Q: The target is a nuclear transport factor 2 family protein from Planococcus: MANVNSEKFFKEMNVAFVIGDLDFIEKHIADDVVWKMEGEETIEGKQQFLDYVGSMDSDHDVKVTIDHVRSDGLHATVTGKMTIDDKKGLVKSYSYQDIYEMDREEAGKIVSLTSTTQEES

The starting binder is a nanobody, numbered sequentially along its chain: ELQLVESGGGLVQAGGSLTVSCAASGRTSDIFFMAWSRQAPGKERELVAGILSSGSTYYADTVKGRFTISRDNAKNTLYLQMNSLKPEDTAMYYCAADDSAGYSGKLDFDYWGQGTQVTVSG

The two are predicted to dock like this:
């Protein structure tokens, strides 16, 4: 419990996004969470957040790496790379950065997520 | 080198139960995420259940309430208890693992076992 906002937690959250573990995500986001994604409309609210994650479910092969995780308990940054293979000969690679804001330093919930994704070509 | 060996597959009647096991050997201290995936003939592999080094578990909707993943850290062994089996659960079941912190390939794990066949007759 005291480690909910730890680097380990943010690695687990990263996994939850990739595999679509909506139960894990729901438990750790605030009711009024905001998700800001570069180039897309901002998502506001827990249900809209969960709906968006569920819509990303696909048959593509996804490989994700984490290059850097830093957390001071209240703010965290996760950066890394991902490769998405549509299994039809198209493979795309991306770098990503997720910046989390928590409502408190320990045993907190995510109130803001800011995501930046850059296609590498 | 991390090696994964599955066992415990077999033929079982619908409604029955079966436990499959996966023994991990070699470089086991770096394992972050272990999982069971399955592949039925003519279908894509699917992630069935996973367990993080923290003990947090994940289950596909198709198996929730029927399957239980667990890990015995002292024996480096991953288990999948399968209850209320259906013919649709017939597949080759693969043990899979990622040994890097934070790495997770939904279908593209770094390490795979050879698989163990589970056949549910009906």
């Amino acid at each position: 419990m005291a480690n909910v906002n730890s680097e380990k937690f943010f690695k687990e959250m990263n996994v939850a996004f990739v595999i679509g573990d909506l139960d894990f995500i729901e438990k750790h986001i605030a009711d009024d969470v905001v998700w800001k994604m570069e180039g897309e409309e901002t998502i506001e609210g827990k249900q809209q957040f969960l709906d968006y994650v569920g819509s990303m479910d696909s048959d593509h092969d996804v490989k994700v790496t984490i290059d850097h995780v830093r957390s001071d308990g209240l703010h965290a940054t996760v950066t890394g790379k991902m490769t998405i293979d549509d299994k039809k000969g198209l493979v795309k690679s991306y770098s990503y950065q997720d910046i989390y804001e928590m409502d408190r330093e320990e045993a907190g919930k995510i109130v803001s997520l800011t995501s930046t994704t850059q296609e590498e070509s | 080198e991390l090696q994964l060996v599955e066992s415990g597959g077999g033929l079982v009647q619908a409604g029955g139960s079966l436990t499959v096991s996966c023994a991990a050997s070699g470089r086991t201290s770096d394992i972050f995420f272990m999982a069971w995936s399955r592949q039925a003939p003519g279908k894509e592999r699917e992630l069935v259940a996973g367990i993080l080094s923290s003990g947090s578990t994940y289950y596909a909707d198709t198996v929730k309430g029927r399957f239980t993943i667990s890990r015995d850290n002292a024996k480096n062994t991953l288990y999948l208890q399968m209850n209320s089996l259906k013919p649709e659960d017939t597949a080759m079941y693969y043990c899979a693992a990622d040994d890097s912190a934070g790495y997770s390939g939904k279908l593209d794990f770094d390490y795979w076992g050879q698989g163990t066949q589970v056949t549910v007759s009906g």

A: All structures and outcomes discussed here are computed by a structural model, so they are plausible but unconfirmed by measurement.

Q: What does F33L+S54H do, with one swap in the binder's CDR1 loop and one in CDR2?

A: This candidate is predicted to bind worse. In the starting binder, Phe33 rests against the target's Val15, and Ser54 forms a hydrogen bond with the target's Glu12. The candidate has no reliable placement on the target, so its contacts are unknown, and neither swap can be blamed alone.

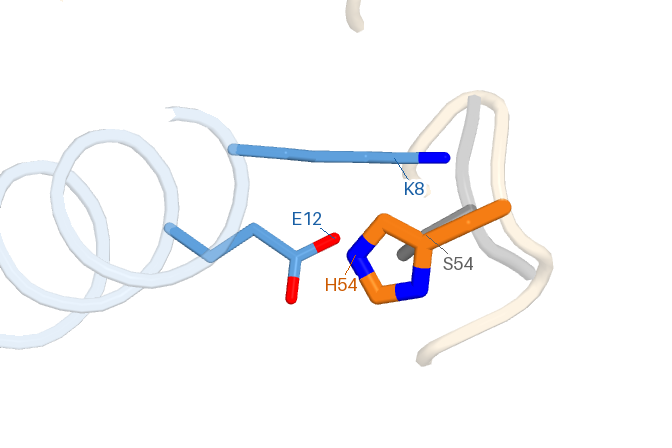
S54H is overlaid on the earlier pose, with the old side chain gray, the new one orange, and target Lys8 and Glu12 blue. Here and below, any dashes link polar atoms that lie close in one sampled model; the text counts only contacts that most of the models share.

Q: What about S53D, in CDR2?

A: It ranks about the same, so the starting design remains the running best. The binder's Ser53 only grazes target Lys8, and aspartate finds no lasting partner despite the opposite charges. Binder Phe33 picks up contact with target Ile19, without evident benefit.

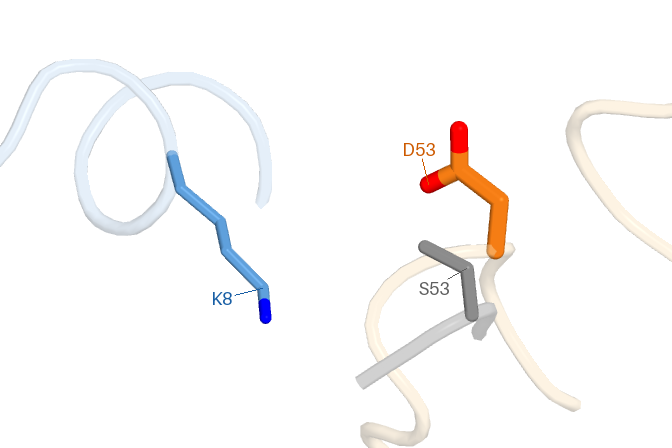
S53D is shown with target Lys8.

Q: How does S54Q fare next door?

A: Predicted affinity is lower. The serine's hydrogen bond to target Glu12 gives way to a complex too uncertain to interpret. Glutamine can also donate hydrogen bonds, but it is longer, which suggests that this site prefers a short donor.

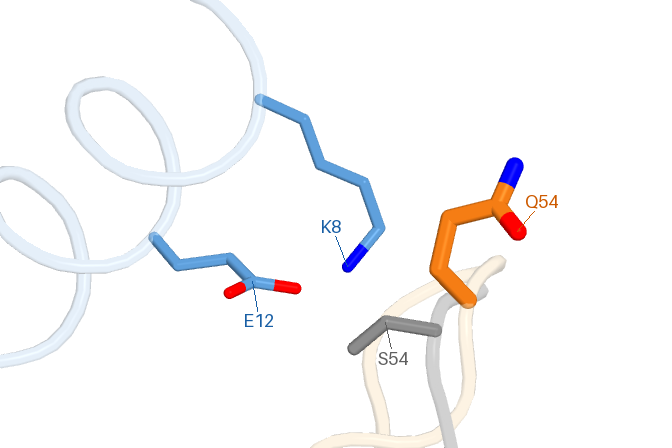
S54Q appears beside target Lys8 and Glu12.

Q: And reversing a charge in CDR3 with D110R?

A: The ranking is essentially unchanged, and the swap is not kept. Binder Asp110 has a salt bridge to target Lys63, whereas arginine holds no stable contact. That bridge seems dispensable, as charge pairs exposed to water often are.

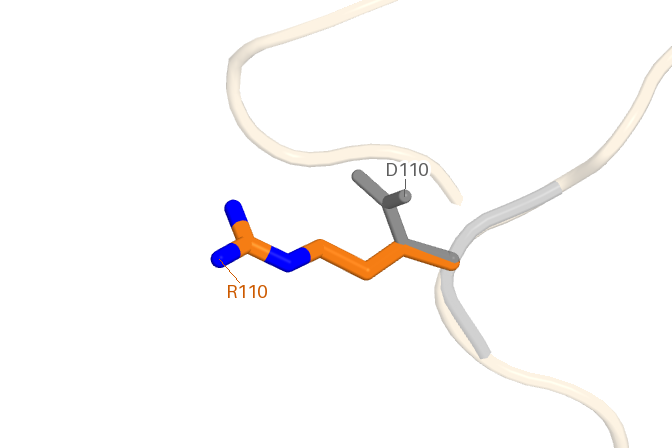
D110R is shown with the old binder overlaid on the new pose and no target residue near enough to draw.

Q: What happens with S104Y, also in CDR3?

A: It is a better predicted binder and becomes the running best. Binder Ser104 merely brushes the target's Val18, Val62 and Val64. Tyrosine settles against the target's helical Val15 and Val18 and its strand residues Val64 and Ile66, and forms a hydrogen bond with Val64, backbone to backbone. The larger side chain probably covers this hydrophobic patch and helps seat the loop along the strand.

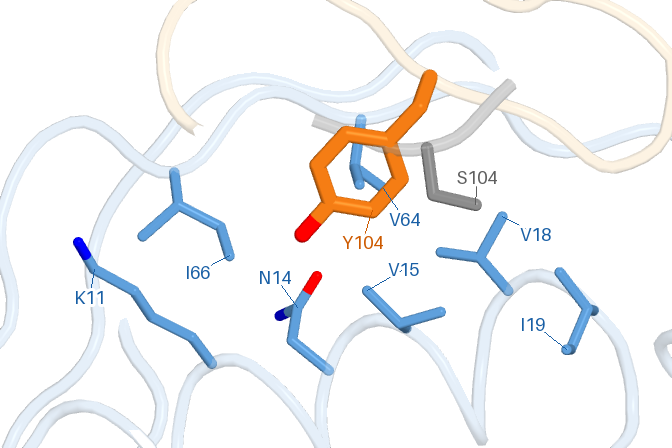
S104Y is shown among target Val15, Val18, Val64 and Ile66.

Q: Building on that tyrosine design, what does S54D+Y104R give?

A: By the model, this candidate is less likely to bind, and it cannot be placed with confidence. In the running best, Ser54 bonds to target Glu12 through both backbone and side chain. Aspartate there may repel the glutamate, while arginine at binder position 104 would bring charge to a hydrophobic patch. Either could be responsible.

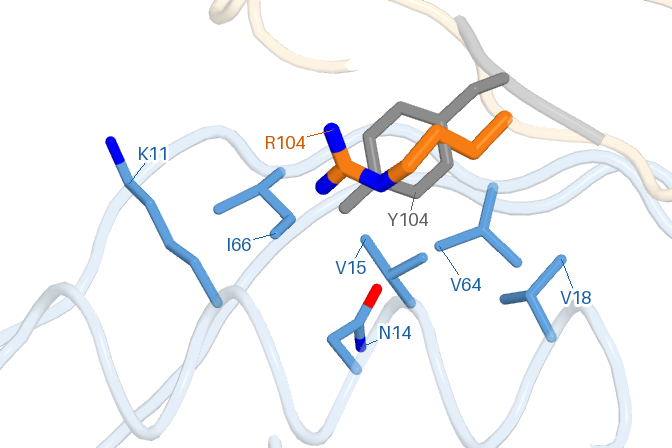
Y104R is shown with target Val15, Val18, Val64 and Ile66.

Q: And S54D+Y104E?

A: This also ranks worse than the running best, again with no dependable pose. It gives up the same serine hydroxyl and tyrosine ring. Because both candidates carry S54D, they cannot tell us separately what charge at binder position 104 costs.

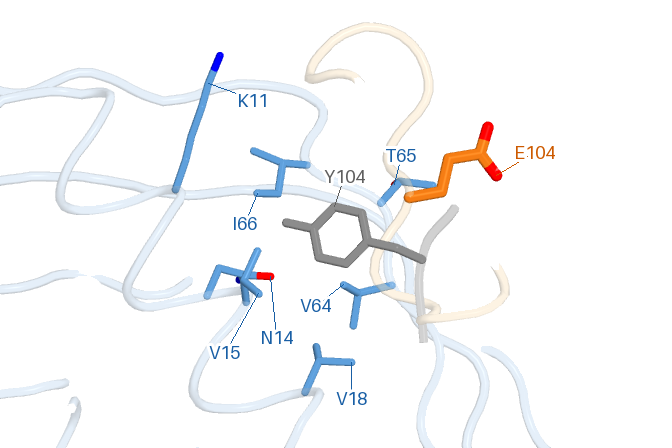
Y104E is overlaid on the earlier pose near target Val15, Val18, Val64 and Ile66.

Q: How about L52F+D98G, in CDR2 and CDR3?

A: The pair is predicted to bind better, and both swaps enter the running best. Binder Leu52 touches target Glu12 and Val15; phenylalanine keeps these and reaches Ala16 and Phe24 too. Binder position 98 has no persistent target contact before or after, while binder Ser100 now leans on target Lys11. The ring's wider hydrophobic reach is a plausible cause, but glycine could contribute by changing how CDR3 bends.

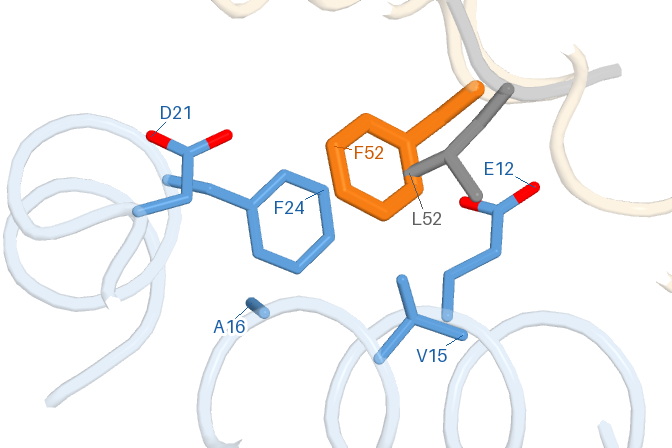
L52F is shown with target Glu12, Val15, Ala16 and Phe24.

Q: What does a larger ring in CDR3, Y103W, do?

A: Predicted affinity stays about level, so the binder keeps Tyr103. The tyrosine lies against target Lys63 and Thr65, and tryptophan adds Val64, Lys81, Met82 and Thr83. Elsewhere, binder Lys106 gains target Ile19, but binder Phe32 and Ser100 lose target Glu12 and Lys11, respectively. These gains and losses may cancel.

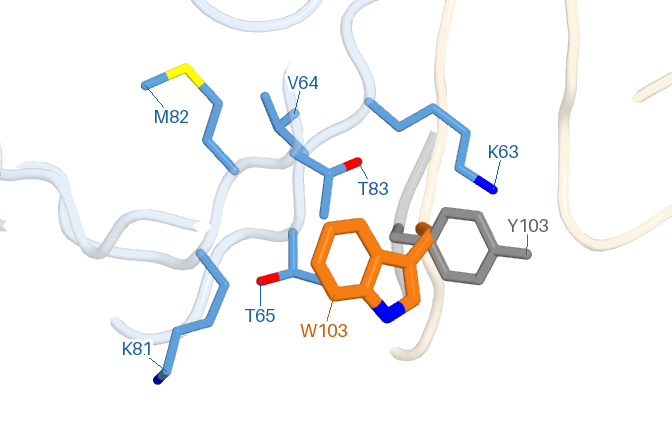
Y103W appears with target Lys63, Val64, Thr65, Lys81, Met82 and Thr83.

Q: And tryptophan in CDR1, with S29W?

A: It ranks much the same and is left out. Binder Ser29 is only just within reach of target Lys8, and tryptophan makes no consistent contact. Binder Ser100 also loses its contact with target Lys11. Position 29 looks too peripheral for added bulk to help.

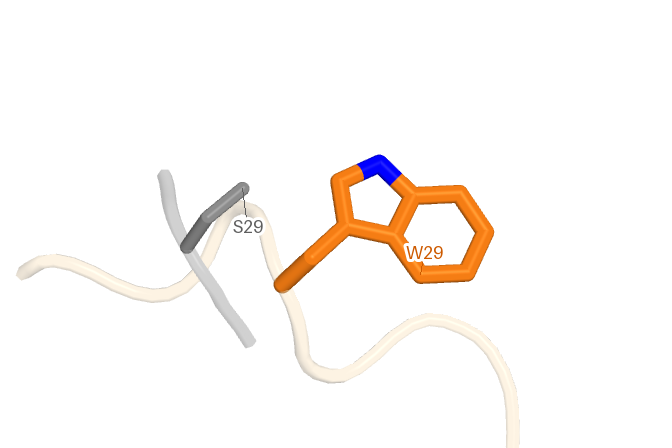
S29W is shown with no target residue close enough to draw.

Q: What comes of K106F, in CDR3?

A: The result is a poorer predicted binder. The binder's Lys106 skims target Val18, Ile19 and Val62, yet phenylalanine settles on none of these hydrophobic neighbours. Such faint contacts do not explain the decline well.

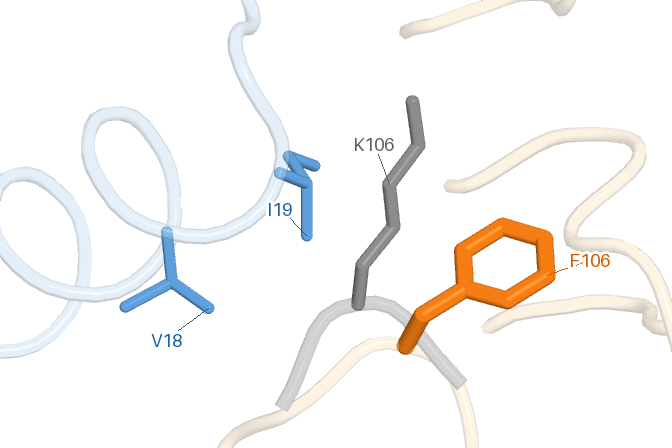
K106F is shown near target Val18 and Ile19.

Q: What about the smaller side chains of F33S+S54A?

A: Predicted affinity is far lower, and no trustworthy pose emerges. Binder Phe33 covers target Val15 and Ile19 in the running best, and serine offers little hydrophobic surface in its place. Alanine lacks the hydroxyl that binder Ser54 presents to target Glu12. Both losses may matter, in unknown proportions.

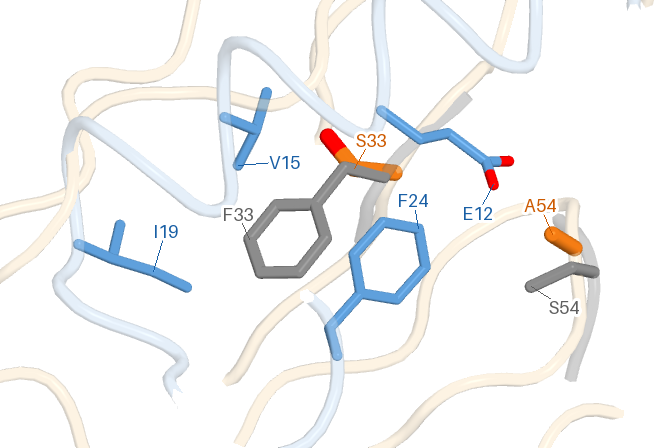
F33S+S54A is overlaid on the earlier pose with target Glu12, Val15, Ile19 and Phe24.

Q: How does S100D, in CDR3, turn out?

A: It ranks far better and becomes the running best. Where binder Ser100 simply touches target Lys11, aspartate forms a salt bridge, the likely source of the gain. Other contacts shift too: binder Lys106 meets target Ile19 and binder Leu107 meets target Asp61, while binder Phe32 and Tyr103 let go of target Glu12 and Thr65, respectively.

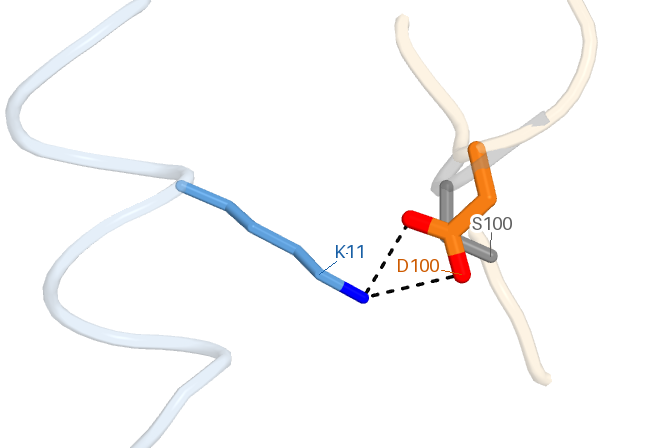
S100D is shown with target Lys11.

Q: With Asp100 in the binder, what do S54T+L107I do in CDR2 and CDR3?

A: They are predicted to make binding far worse. Threonine still hydrogen-bonds to target Glu12 and now presses against it, but the serine's backbone bond is gone. Isoleucine touches target Asp61, as leucine does. Binder Asp100 adds packing against target Lys11, and binder Lys106 leaves target Ile19. Both new side chains branch close to the backbone and might strain their loops, though these modest contact changes hardly explain so large a drop.

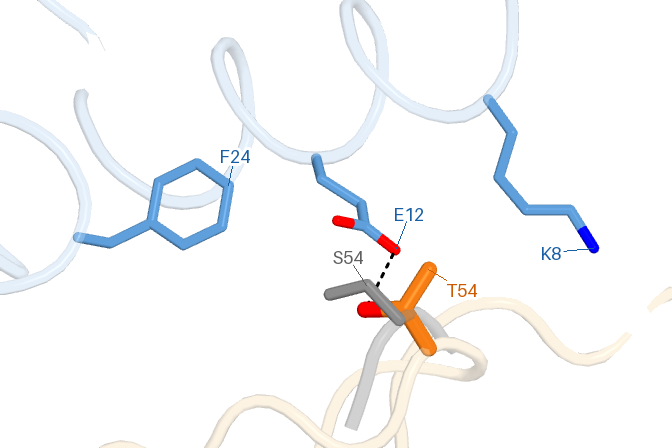
S54T appears with target Lys8, Glu12 and Phe24.

Q: What is the outcome of F33N+Y104F?

A: The model makes this candidate far less likely to bind. Asparagine loses binder Phe33's hold on target Val15 and Ile19. Binder Phe104 keeps target Val15, Ile66 and the backbone bond to Val64, but lacks tyrosine's packing against Val64 and its hydrogen bond to target Asn14.

In CDR2, Phe52 loses target Phe24, and Ser53 loses the hydrogen bonds it makes to target Glu12 in the running best. Binder Phe32 gains target Glu12 and binder Tyr103 gains target Val64 and Thr65, apparently without compensating.

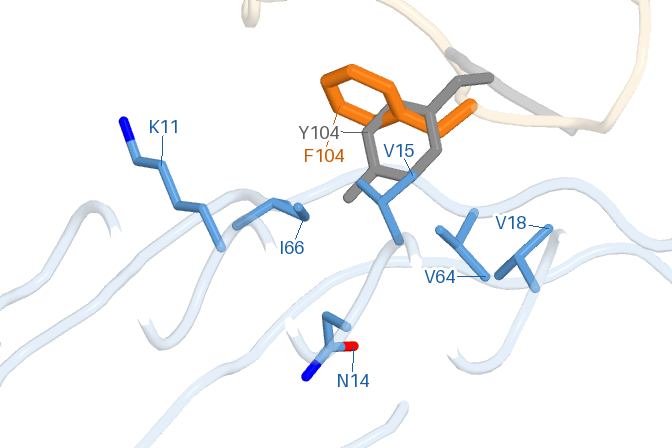
Y104F is shown with target Asn14, Val15, Val64 and Ile66.

Q: And F33I+Y104I, at the same positions?

A: It ranks about even with the running best, which stays in place. Binder Ile33 only brushes target Val15, while binder Ile104 retains Val15 and the backbone bond to target Val64. The surrounding gains and losses match those of F33N+Y104F, so the contacts do not explain why the outcomes differ so much. Keeping position 33 hydrophobic may be what counts, and neither aromatic ring appears indispensable.

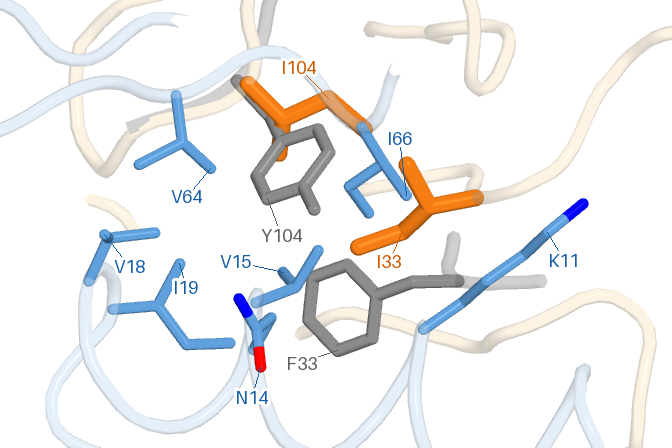
F33I+Y104I is shown among target Asn14, Val15, Ile19, Val64 and Ile66.

Q: What does F52V do in CDR2?

A: It yields a far poorer predicted binder. Valine touches only target Glu12, giving up the phenylalanine's contacts with Val15, Ala16 and Phe24. Binder Ser53 loses its bonds to target Glu12 and binder Leu107 parts from target Asp61, although binder Tyr103 gains target Val64 and Thr65. Valine seems too short to span this part of the helical surface.

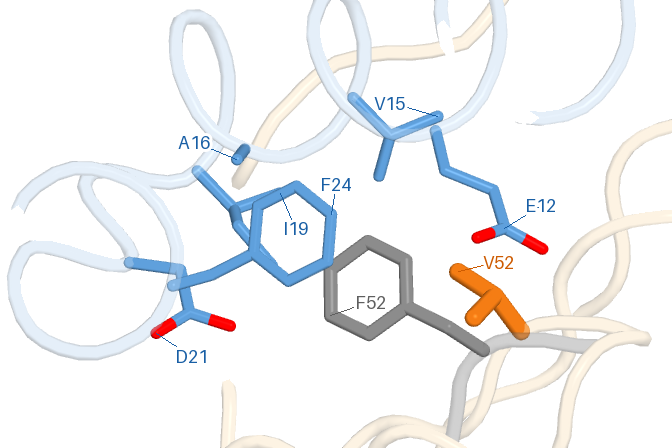
F52V appears with target Glu12, Val15, Ala16 and Phe24.

Q: What about G105I, in CDR3?

A: This candidate ranks far worse. Both residues make only glancing contact around target Val18 and Val62, but binder Phe33 comes off target Val15 and Ile19, and binder Phe52 comes off target Phe24. In exchange, binder Phe32 touches target Glu12 and binder Ser53 hydrogen-bonds to target Lys8. Glycine may allow a loop shape or close approach that isoleucine prevents, unsettling the other loops.

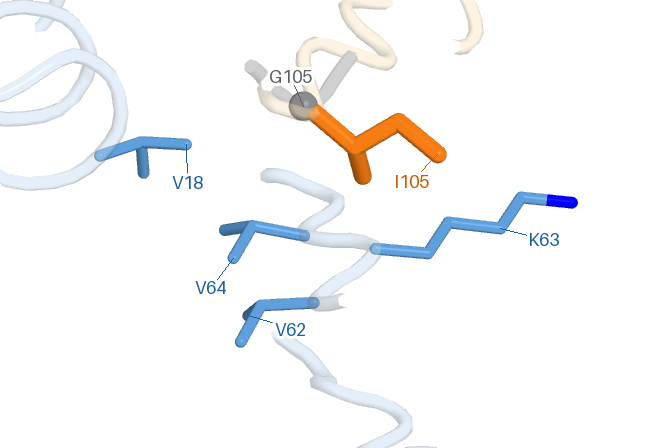
G105I is shown with target Val18, Val62, Lys63 and Val64.

Q: Which design is best overall?

A: The one carrying L52F+D98G+S100D+S104Y, which is predicted to bind far better than the start and has a confidently modelled interface. Its sequence is: ELQLVESGGGLVQAGGSLTVSCAASGRTSDIFFMAWSRQAPGKERELVAGIFSSGSTYYADTVKGRFTISRDNAKNTLYLQMNSLKPEDTAMYYCAAGDDAGYYGKLDFDYWGQGTQVTVSG

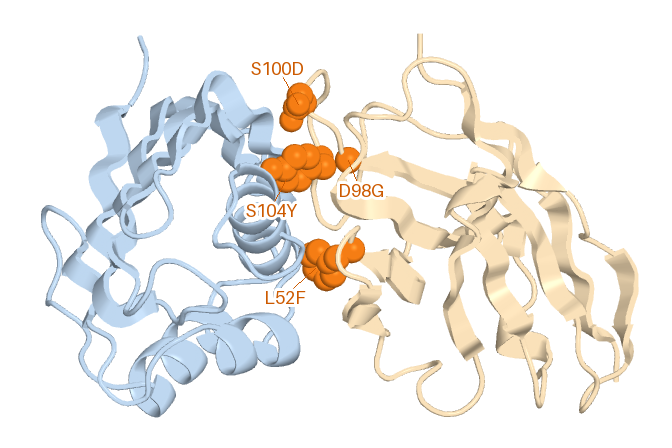
The whole final complex has the target in pale blue and the binder in pale orange, with side chains that differ from the start as orange spheres.

Q: What does this target want from a binder?

A: The predictions favor hydrophobic cover over the target's Val15, Ala16, Ile19 and Phe24, extending to Val64 and Ile66 on the strand. On the binder, that suggests a large hydrophobic residue at 52, with phenylalanine the best seen, a hydrophobic one at 33, and a bulky, uncharged one at 104 whose backbone pairs with target Val64. Phe33 and Tyr104 serve well, and isoleucine at both is tolerated.

Around that core, they favor binder Asp100 opposite target Lys11, and the small hydroxyl of binder Ser54 opposite target Glu12. The salt bridges from binder Glu44 and Asp108 to target Lys87 and Lys63 are present, but no swap tests them.

The predictions argue against shrinking the binder's Phe52 to valine, crowding Gly105, replacing Ser54 or putting phenylalanine at 106. Polar residues at 33 and charges at 104 also look unfavorable, though that evidence comes only from paired swaps. Extra bulk at 29 or 103 brings no predicted gain, even where it touches more of the target.